Biochemist: What is the target, and what are we starting from?

Structural biologist: The target is a ParB N-terminal domain-containing protein from Xanthomonadales; ParB proteins are best known for helping bacteria segregate their DNA. The binder is a nanobody, a single antibody domain that mostly grips through three loops, CDR1 to CDR3.

Biochemist: Here are the two sequences, each numbered sequentially along its own chain rather than by an antibody scheme.

Target: MDETDSIGAERVREAPAVTSTSGYRVDLVPIDTLQLHEEHDASYALQLSRTIQSDGVLLRPVVVEEASRTLLDGHHRLVALRSLGCRVVPCILLDYEDPRITLDSWSPDRSVSRLMVLSAAAHGPLLPPKTTRHIFDPDLGEIRVDLDALLADPAPNCVTTSSI
Starting binder: QVQLVESGGGLVQAGGSLRLSCAASGITFFFYYMAWYRQDPGKQRALVARISGGDGTYYDDSVKGRFTISRDNAKNTVHLQMNSLKPEDTAVYYCNADNDYFNREYWGQGTQVTVSS

Here is the predicted structure of the unmutated complex.
Amino acid sequence: MDETDSIGAERVREAPAVTSTSGYRVDLVPIDTLQLHEEHDASYALQLSRTIQSDGVLLRPVVVEEASRTLLDGHHRLVALRSLGCRVVPCILLDYEDPRITLDSWSPDRSVSRLMVLSAAAHGPLLPPKTTRHIFDPDLGEIRVDLDALLADPAPNCVTTSSI
Amino acid sequence: QVQLVESGGGLVQAGGSLRLSCAASGITFFFYYMAWYRQDPGKQRALVARISGGDGTYYDDSVKGRFTISRDNAKNTVHLQMNSLKPEDTAVYYCNADNDYFNREYWGQGTQVTVSS
């Protein structure tokens, strides 16, 4: 993969992370390629969007199961960014078998499973808000990604499919 | 320093009411889901009720229609109005604050609720 040629050779999406946090690679991913598995609280998402807009930065990435593009963590962040007109989201892509992921439940009298999450994302219906709890060890940490970088169309070299 | 301070617990006769309060400091309160959990004798903590900054609520089935969670974002307080109390509601009740954006969770010290038959 050679991206040294300027205009005559398109820049193939080089896979350098936008950033990294706590040993997780963070990439910009088109929002429209992600699949939700839970409903969200609309008022919370609205206020979060206002906070992100006022801050001018996003402080926490979302987490996605890579193969299915199922959103594991960050439903309110995704909804907030979408409402601001963002085209991409800072995303950690993980295999669901990654040992850094623990799946738990917010409702101790209900069990949840990875199959339940993937099925809700693929086939619906969406689970109620705060049904699943994905825990990450190490913690995801903080990023500071400029909101303006998320409003632009995906650059040819910033995501999975630049000029591919 | 984050603190969650519960109050309003005590002893009450079956059929009675109590109002729990939790005062929060050291957090940007609106962004926290506030919740009440209870720990029955010999059991793990269980979610009783939760409220978002935007007043979206969730209740465990065992308390629906009897308990009401509310919050006052100006005073950084969350409340649990507990009506029609039953002996099985006897537990230590904990205030919980959870923020998905930073993955931060805080707990209060707990307040005892005892419902006599």
């Amino acid at each position: 993969m050679d991206e040294t040629d300027s205009i005559g050779a398109e820049r193939v999406r080089e896979a350098p992370a936008v950033t990294s946090t706590s040993g997780y690679r963070v990439d910009l991913v088109p929002i429209d390629t992600l699949q939700l598995h839970e409903e969200h609280d609309a008022s919370y998402a609205l206020q979060l969007s206002r906070t992100i807009q006022s801050d001018g930065v996003l402080l926490r990435p979302v987490v996605v199961e890579e193969a299915s593009r199922t959103l594991l963590d960050g439903h309110h962040r995704l909804v907030a960014l979408r409402s601001l007109g963002c085209r991409v989201v800072p995303c950690i892509l993980l295999d669901y078998e990654d040992p850094r992921i623990t799946l738990d439940s917010w409702s101790p009298d209900r069990s949840v499973s990875r199959l339940m999450v993937l099925s809700a994302a693929a086939h619906g219906p969406l689970l109620p808000p705060k049904t699943t709890r994905h825990i990450f060890d190490p913690d995801l940490g903080e990023i500071r990604v400029d909101l303006d970088a998320l409003l632009a169309d995906p650059a040819p070299n910033c995501v999975t499919t630049s000029s591919i | 320093q984050v603190q969650l301070v519960e109050s309003g617990g005590g002893l009450v006769q079956a059929g009675g009411s109590l109002r729990l309060s939790c005062a929060a400091s050291g957090i940007t309160f609106f962004f926290y889901y506030m919740a009440w959990y209870r720990q029955d004798p010999g059991k793990q903590r269980a979610l009783v009720a939760r409220i978002s900054g935007g007043d979206g609520t969730y209740y465990d089935d065992s308390v629906k229609g009897r308990f009401t969670i509310s919050r006052d974002n100006a005073k950084n307080t969350v409340h649990l109005q507990m009506n029609s109390l039953k002996p099985e509601d006897t537990a230590v009740y904990y205030c919980n604050a959870d923020n998905d954006y930073f993955n931060r969770e805080y707990w209060g010290q707990g307040t005892q609720v005892t419902v006599s038959s």

Structural biologist: The site on the target mixes characters. Y44 and W106 are aromatic, L48, L58 and L59 are greasy, R60, R77, R110, K130 and R133 are positive, and D41, D73 and D109 are negative. In the starting model, CDR1 lies over Y44 and its helix, CDR2 sits near D41 and K130, and CDR3 reaches L59, R60 and R133. Every structure and every binding outcome we discuss is computed, not measured at the bench. The starting design is the first running best, and an edit is carried forward only if its design is predicted to beat the running best.

Biochemist: Start in CDR3. If you can, tell me: with N103W, does the binder become less sticky toward the target?

Structural biologist: Yes, less sticky, by prediction. N103 packs against the target's R60 and hydrogen-bonds to its D139. With W103 the model settles on no reliable placement, so there are no new contacts to read. A large, mostly nonpolar side chain is probably a poor stand-in for a small polar one here. The starting design stays the running best.

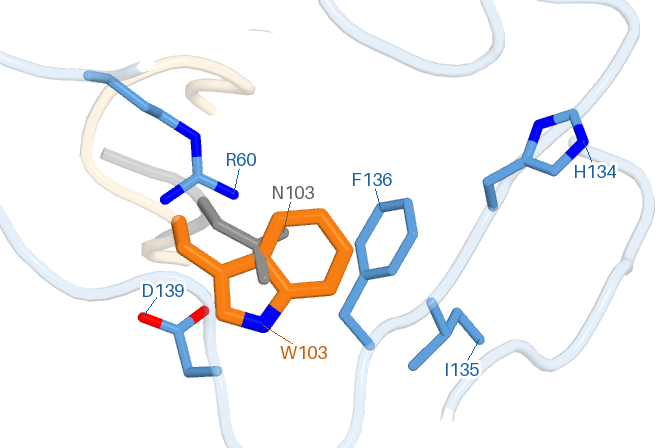
Close-up of N103W laid onto the earlier design's pose, with the old side chain in gray, the new one in orange and the target's R60, H134, I135, F136 and D139 in blue. The close-ups each come from a single predicted structure, whose polar contacts are dashed; the text counts only contacts that most of the models share.

Biochemist: Next, G54D in CDR2 together with Y101L in CDR3. Does the pair give better affinity than the running best has?

Structural biologist: No, poorer predicted affinity. G54 only grazes the target's S43, but Y101 is busy: it packs on L48, L58, L59, R60 and R77 and hydrogen-bonds to the backbone of L59. The variant has no dependable pose. Leucine is greasy but has no hydroxyl to make that hydrogen bond, which may contribute; the pair can't be split. The running best is unchanged.

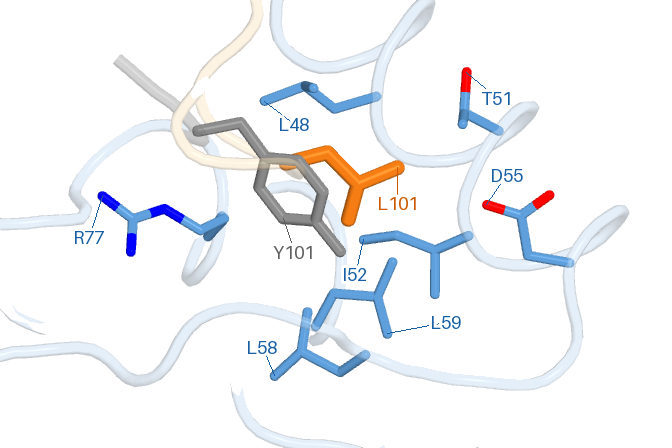
Close-up of Y101L with the target's L48, T51, I52, D55, L58, L59 and R77.

Biochemist: Can R50Q, in CDR2, be regarded as beneficial for engagement of the target?

Structural biologist: No, the model calls it inconsequential. R50 packs on the target's K130, while Q50 makes only slight contact with W106. Elsewhere, the binder's E105 loses its salt bridge with R133. Since R50 and K130 are both positive, the arginine may have been earning little there. The edit is not carried forward.

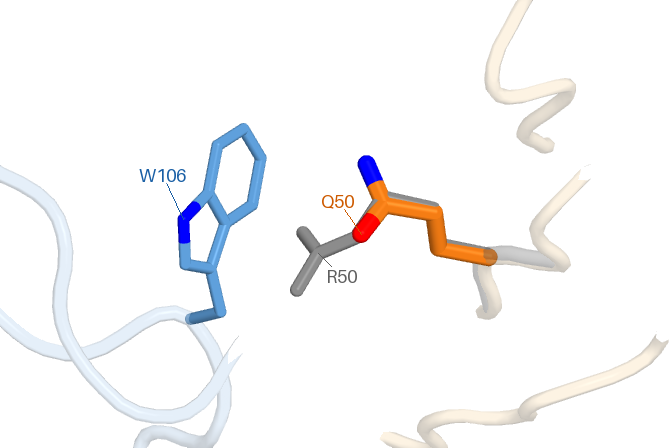
Close-up of R50Q, the old binder laid onto the new pose, with the target's W106.

Biochemist: Can you tell me whether F31I, in CDR1, improves or worsens binding?

Structural biologist: Neither; it looks neutral in the predictions. F31 packs on the target's Y44, Q47, L48 and T51. I31 keeps only the packing on Q47, though its backbone now hydrogen-bonds to Y44. Both side chains are nonpolar, which may be why the swap is tolerated. The running best stays as it was.

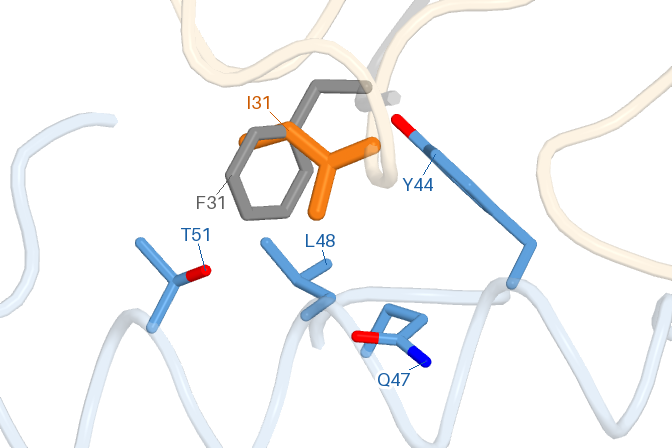
Close-up of F31I with the target's Y44, Q47, L48 and T51.

Biochemist: Would D100Q with E105V, both in CDR3, be considered an affinity-maturing change?

Structural biologist: No, it is predicted to erode affinity. Before, D100's backbone hydrogen-bonds to the target's R60, and E105 forms a salt bridge with R133. Afterward there is no trustworthy pose. Valine can't pair with R133, but R50Q also lost that bridge at no predicted cost, so that alone is unlikely to be the whole story. The pair is dropped.

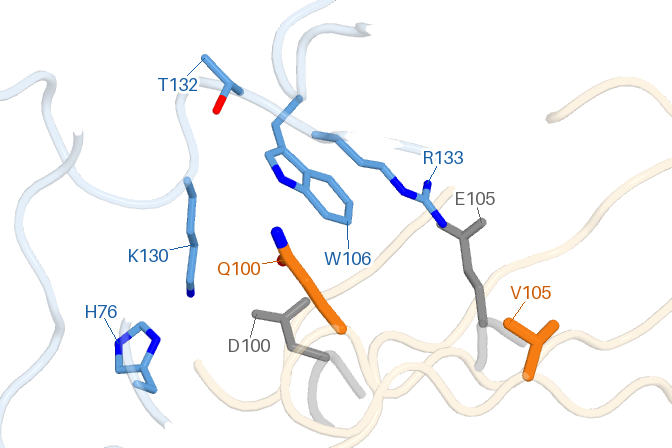
Close-up of D100Q and E105V with the target's H76, W106, K130, T132 and R133.

Biochemist: Had the designers chosen G54D with G56E, both in CDR2, would the binder have held on more firmly?

Structural biologist: No, about as firmly as before, by prediction. Both glycines barely meet the target at the start, at S43 and D41. D54 gains a salt bridge with K130 but sits near D41, another negative charge, and E56 finds no lasting partner. F30 gains packing on Y44 and Y33 on W106, while S52 loses its hydrogen bond to D41 and E105 its bridge to R133. Gains and losses plausibly cancel. The running best stands.

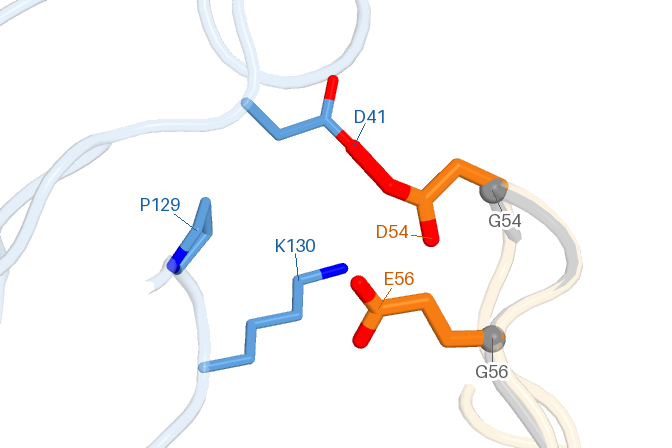
Close-up of G54D and G56E, the old binder laid onto the new pose, with the target's D41, P129 and K130.

Biochemist: Staying in CDR2, take G56I with Y58D. Does the binder become less sticky?

Structural biologist: No, it becomes much stickier in the predictions. G56 and Y58 were hardly touching the target's D41 and S107. Now I56 packs on D41, and D58 forms a salt bridge with R110. F30 also gains packing on S43 and Y44, and G54's backbone hydrogen-bonds to D41. A negative side chain facing R110 is a sensible match, but the two edits came together, so neither gets sole credit. This design becomes the running best.

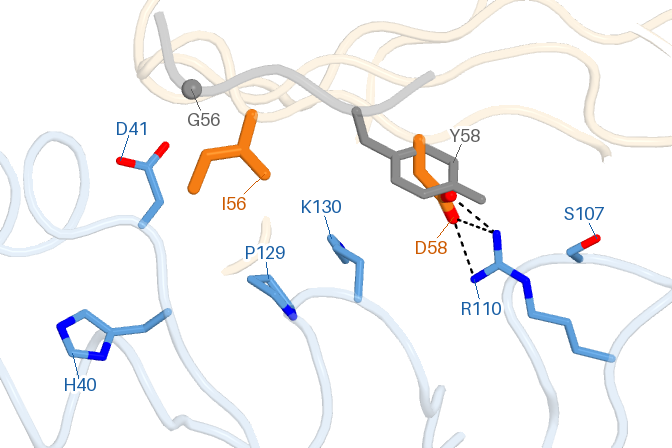
Close-up of Y58D and G56I with the target's H40, D41, S107, R110, P129 and K130.

Biochemist: From there, does I56K with D100E give better affinity than the running best has?

Structural biologist: No, far poorer predicted affinity. K56 still packs on the target's D41 and adds a hydrogen bond to the backbone of H40. In the running best, D100 pairs with R77 despite sitting near D73. E100 loses that salt bridge and keeps the unfavorable D73 neighbor, though its backbone gains a hydrogen bond to R60. F30 also loses S43 and Y44. The lost charge pairing may matter, but the shares can't be separated. Neither edit is kept.

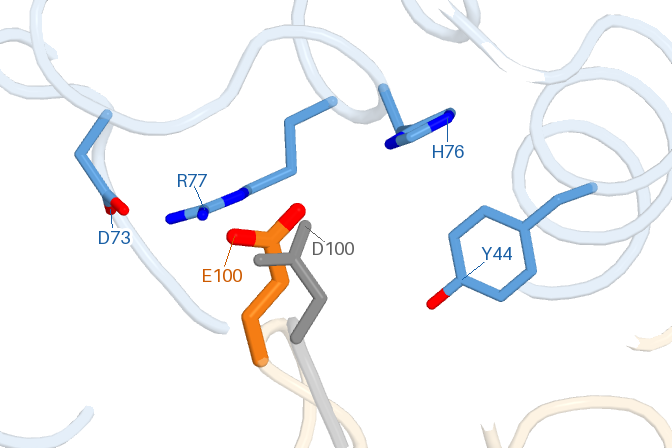
Close-up of D100E with the target's Y44, D73, H76 and R77.

Biochemist: Can Y33W, in CDR1, be regarded as beneficial?

Structural biologist: Yes, it is predicted to be beneficial. Y33 packs on the target's K130; W33 packs on both P129 and K130. The larger aromatic surface probably helps, and as a single edit it owns the result. W33 is carried forward in the new running best.

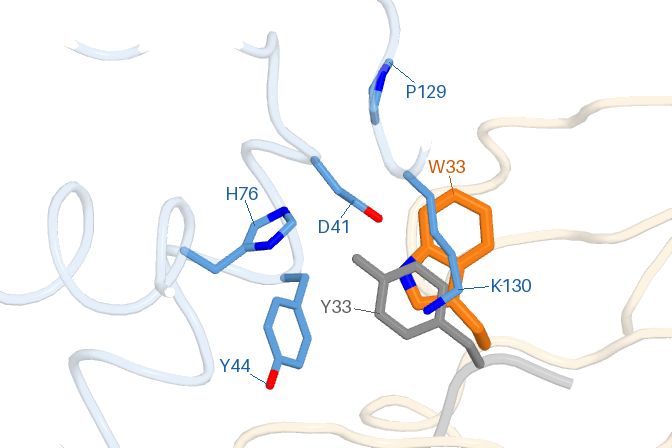
Close-up of Y33W with the target's D41, Y44, H76, P129 and K130.

Biochemist: Does R50K with Y101W improve or worsen binding?

Structural biologist: Worsens it, according to the model. R50 now packs on the target's K130 and hydrogen-bonds to the backbones of W106 and K130, despite R110's like charge nearby. K50 keeps only the K130 contacts. W101 holds L48 and R77 and adds I52, but gives up L58, L59, R60 and the hydrogen bond to L59's backbone. F31 and D98 gain contacts with Y44 and W106. Tryptophan's different size and shape may suit this pocket less well, though the lysine could share the blame. The pair is set aside.

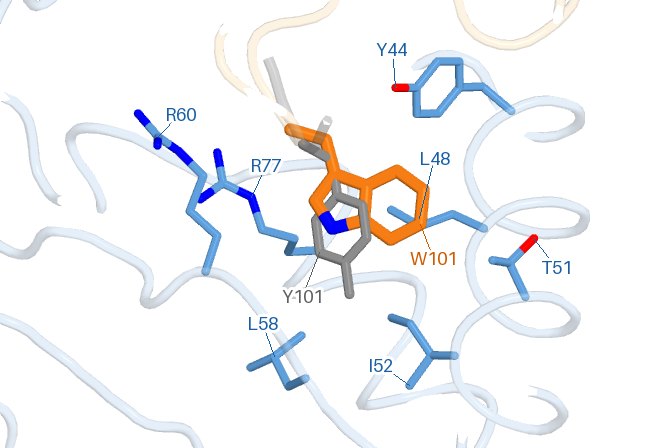
Close-up of Y101W with the target's Y44, L48, T51, I52, L58, R60 and R77.

Biochemist: Would G53P in CDR2 with N99E in CDR3 be considered an affinity-maturing change?

Structural biologist: Yes, it is predicted to mature affinity. G53 barely met the target's D41; P53 packs on Y44. E99 keeps the hydrogen bond to Y44 that N99 had. W33 now also packs on Y44 and H76, and D98 on W106, while D100's backbone loses R60. Added nonpolar contact on an aromatic residue is a likely contributor, but the edits arrived together. Both go into the new running best.

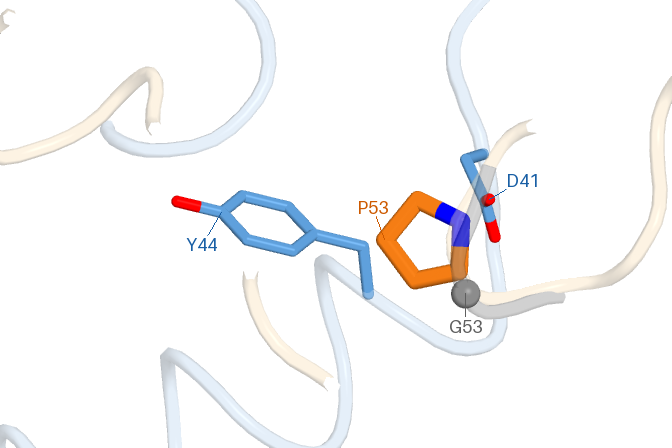
Close-up of G53P with the target's D41 and Y44.

Biochemist: Had the designers chosen F31W with W33R, both in CDR1, would the binder have held on more firmly?

Structural biologist: No, far less firmly, by prediction. W31 actually covers more, adding the target's L48 and T51 to Y44 and Q47. R33, however, gives up Y44 and H76, and although it packs on W106 and K130, it sets a positive charge beside K130's. D98 also loses its salt bridge with K130, and F30 loses S43. That repulsion is a plausible cause, without clearing W31. The running best is unchanged.

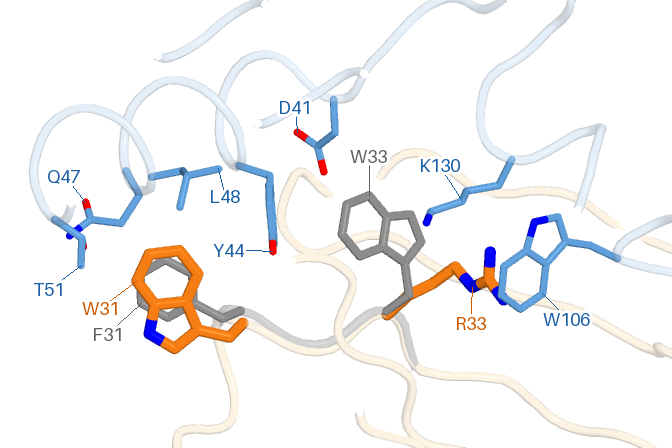
Close-up of F31W and W33R with the target's D41, Y44, Q47, L48, T51, W106 and K130.

Biochemist: With G54L alone, does the binder become less sticky?

Structural biologist: Yes, far less sticky in the predictions. G54's backbone hydrogen-bonds to the target's D41. L54 packs on D41 and S43 instead, and that hydrogen bond goes. I56 also loses its packing on D41, and E99 its hydrogen bond to Y44. The added bulk probably disturbs a tight spot. Glycine stays.

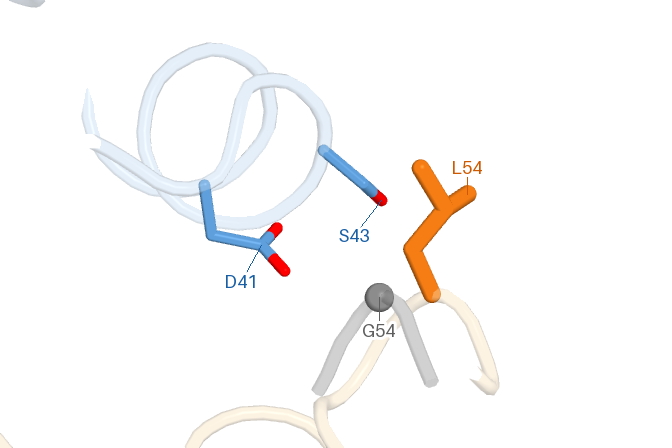
Close-up of G54L with the target's D41 and S43.

Biochemist: Does F31I with D98K give better affinity than the running best has?

Structural biologist: No, far poorer predicted affinity. I31 keeps F31's packing on the target's Y44 and Q47. D98 forms salt bridges with K130 and R133; K98 still packs on W106 but loses both bridges and meets R133 with a like charge. F30 also loses S43 and Y44. Charge reversal is the likelier culprit, since F31I alone looked neutral earlier, though in a different background. Neither edit is kept.

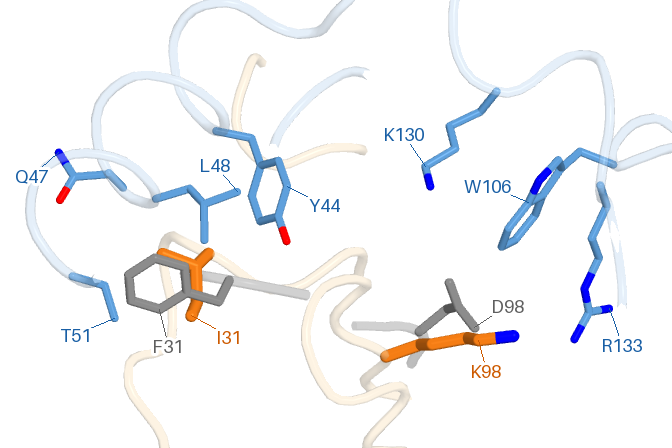
Close-up of D98K and F31I with the target's Y44, Q47, L48, T51, W106, K130 and R133.

Biochemist: Can D58L in CDR2 with Y101G in CDR3 be regarded as beneficial?

Structural biologist: No, the model finds it strongly detrimental. L58 can't replace D58's salt bridge with the target's R110 and finds no steady contact. G101 loses all of Y101's packing and its hydrogen bonds with Y44 and L59, gaining only a backbone hydrogen bond to R60. New contacts from D100, F102 and R104 don't compensate. Losing both a charge and a large aromatic side chain probably hurts, in unknown proportions. The running best stands.

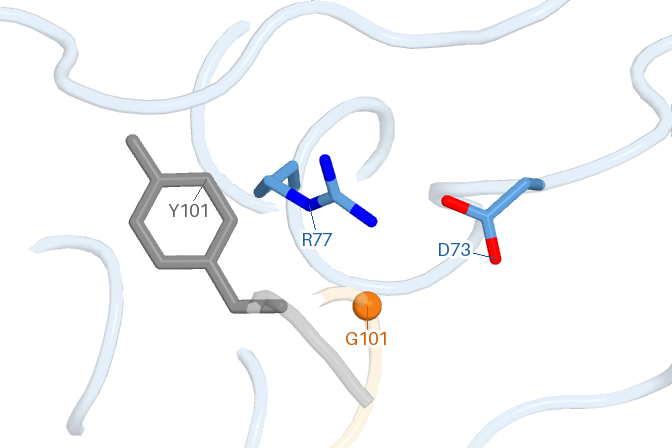
Close-up of Y101G, the old binder laid onto the new pose, with the target's D73 and R77.

Biochemist: Does W33Y with R50D improve or worsen binding?

Structural biologist: Worsens it, and by a large predicted margin. Y33 keeps the target's K130 but loses Y44 and H76. R50 packs on W106 and K130 and hydrogen-bonds to K130's backbone; D50 scarcely meets K130. D98 also loses W106 and R133. The smaller aromatic at 33 probably costs contact, but D50's share is unknown. Both edits are dropped.

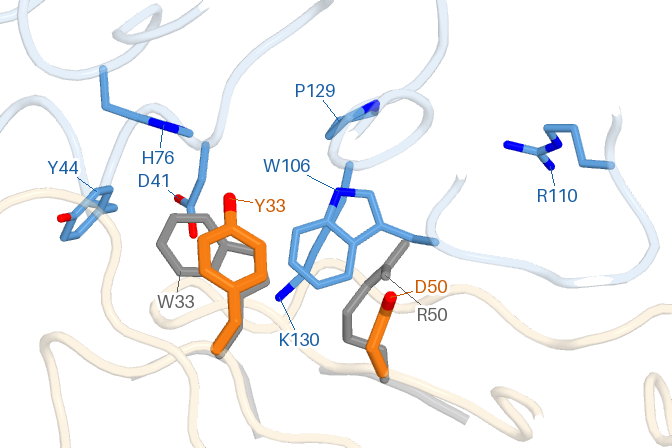
Close-up of W33Y and R50D with the target's D41, Y44, H76, W106, R110, P129 and K130.

Biochemist: And would R50Y, on its own, be considered an affinity-maturing change?

Structural biologist: No, it is predicted to erode affinity. Y50 still packs on the target's K130 and hydrogen-bonds to P129's backbone, but loses W106. W33 shifts from Y44 and H76 toward P129, and D98 loses R133. An aromatic ring apparently doesn't replace the long, charged arginine in this background. R50 stays.

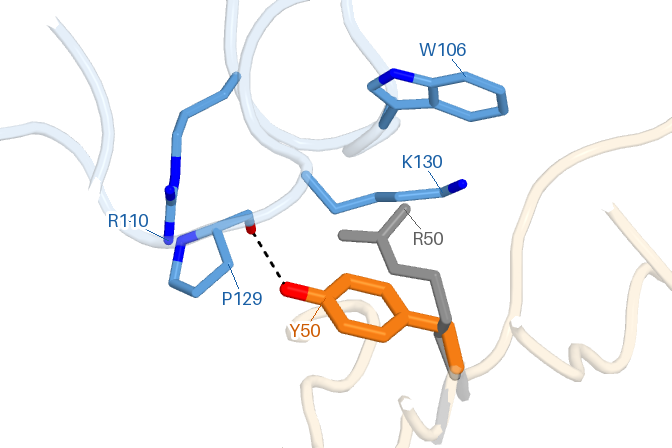
Close-up of R50Y with the target's W106, R110, P129 and K130.

Biochemist: So which design comes out on top?

Structural biologist: The one carrying G56I, Y58D, Y33W, G53P and N99E, predicted to bind far better than the start.

Final binder: QVQLVESGGGLVQAGGSLRLSCAASGITFFFYWMAWYRQDPGKQRALVARISPGDITDYDDSVKGRFTISRDNAKNTVHLQMNSLKPEDTAVYYCNADEDYFNREYWGQGTQVTVSS

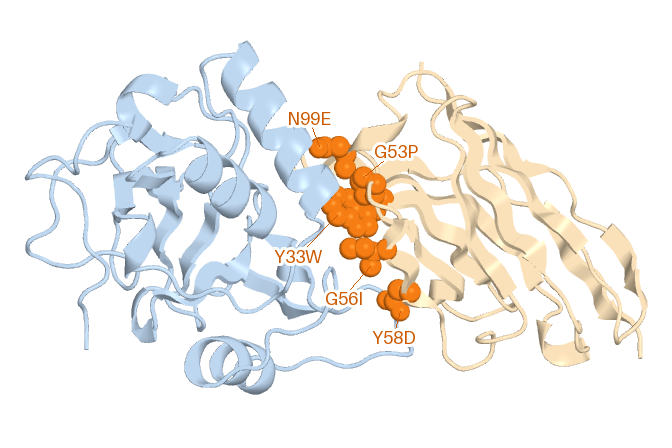
The whole final complex, target in pale blue and binder in pale orange, with the side chains that differ from the start as orange spheres.

Biochemist: What does this target want from a binder?

Structural biologist: The predictions favor a broad aromatic at 33, where tryptophan covers the target's Y44, H76 and K130; tyrosine does less, and arginine came with a large loss. At 31, phenylalanine or isoleucine seems acceptable. In CDR2, they favor proline at 53 against Y44, glycine at 54 beside D41, isoleucine at 56 and an acid at 58 facing R110, though 53, 56 and 58 were only tested in pairs. Arginine at 50 became worth keeping once it reached W106, even though glutamine was harmless at the start.

Biochemist: And CDR3?

Structural biologist: Keep acids at 98 and 100, near the target's K130, R133 and R77, and avoid a positive charge at 98. Even glutamate for aspartate at 100 came with a loss, though alongside another edit. E99 keeps a hydrogen bond to Y44, with its own benefit unproven. Tyrosine at 101 looks central: leucine, tryptophan and glycine all appeared in weaker designs, always with a partner edit. At 103, keep the small, polar asparagine. Broadly, the predictions favor acids facing the target's basic residues and aromatics around Y44 and K130, and they warn against bulk at 54 or 103.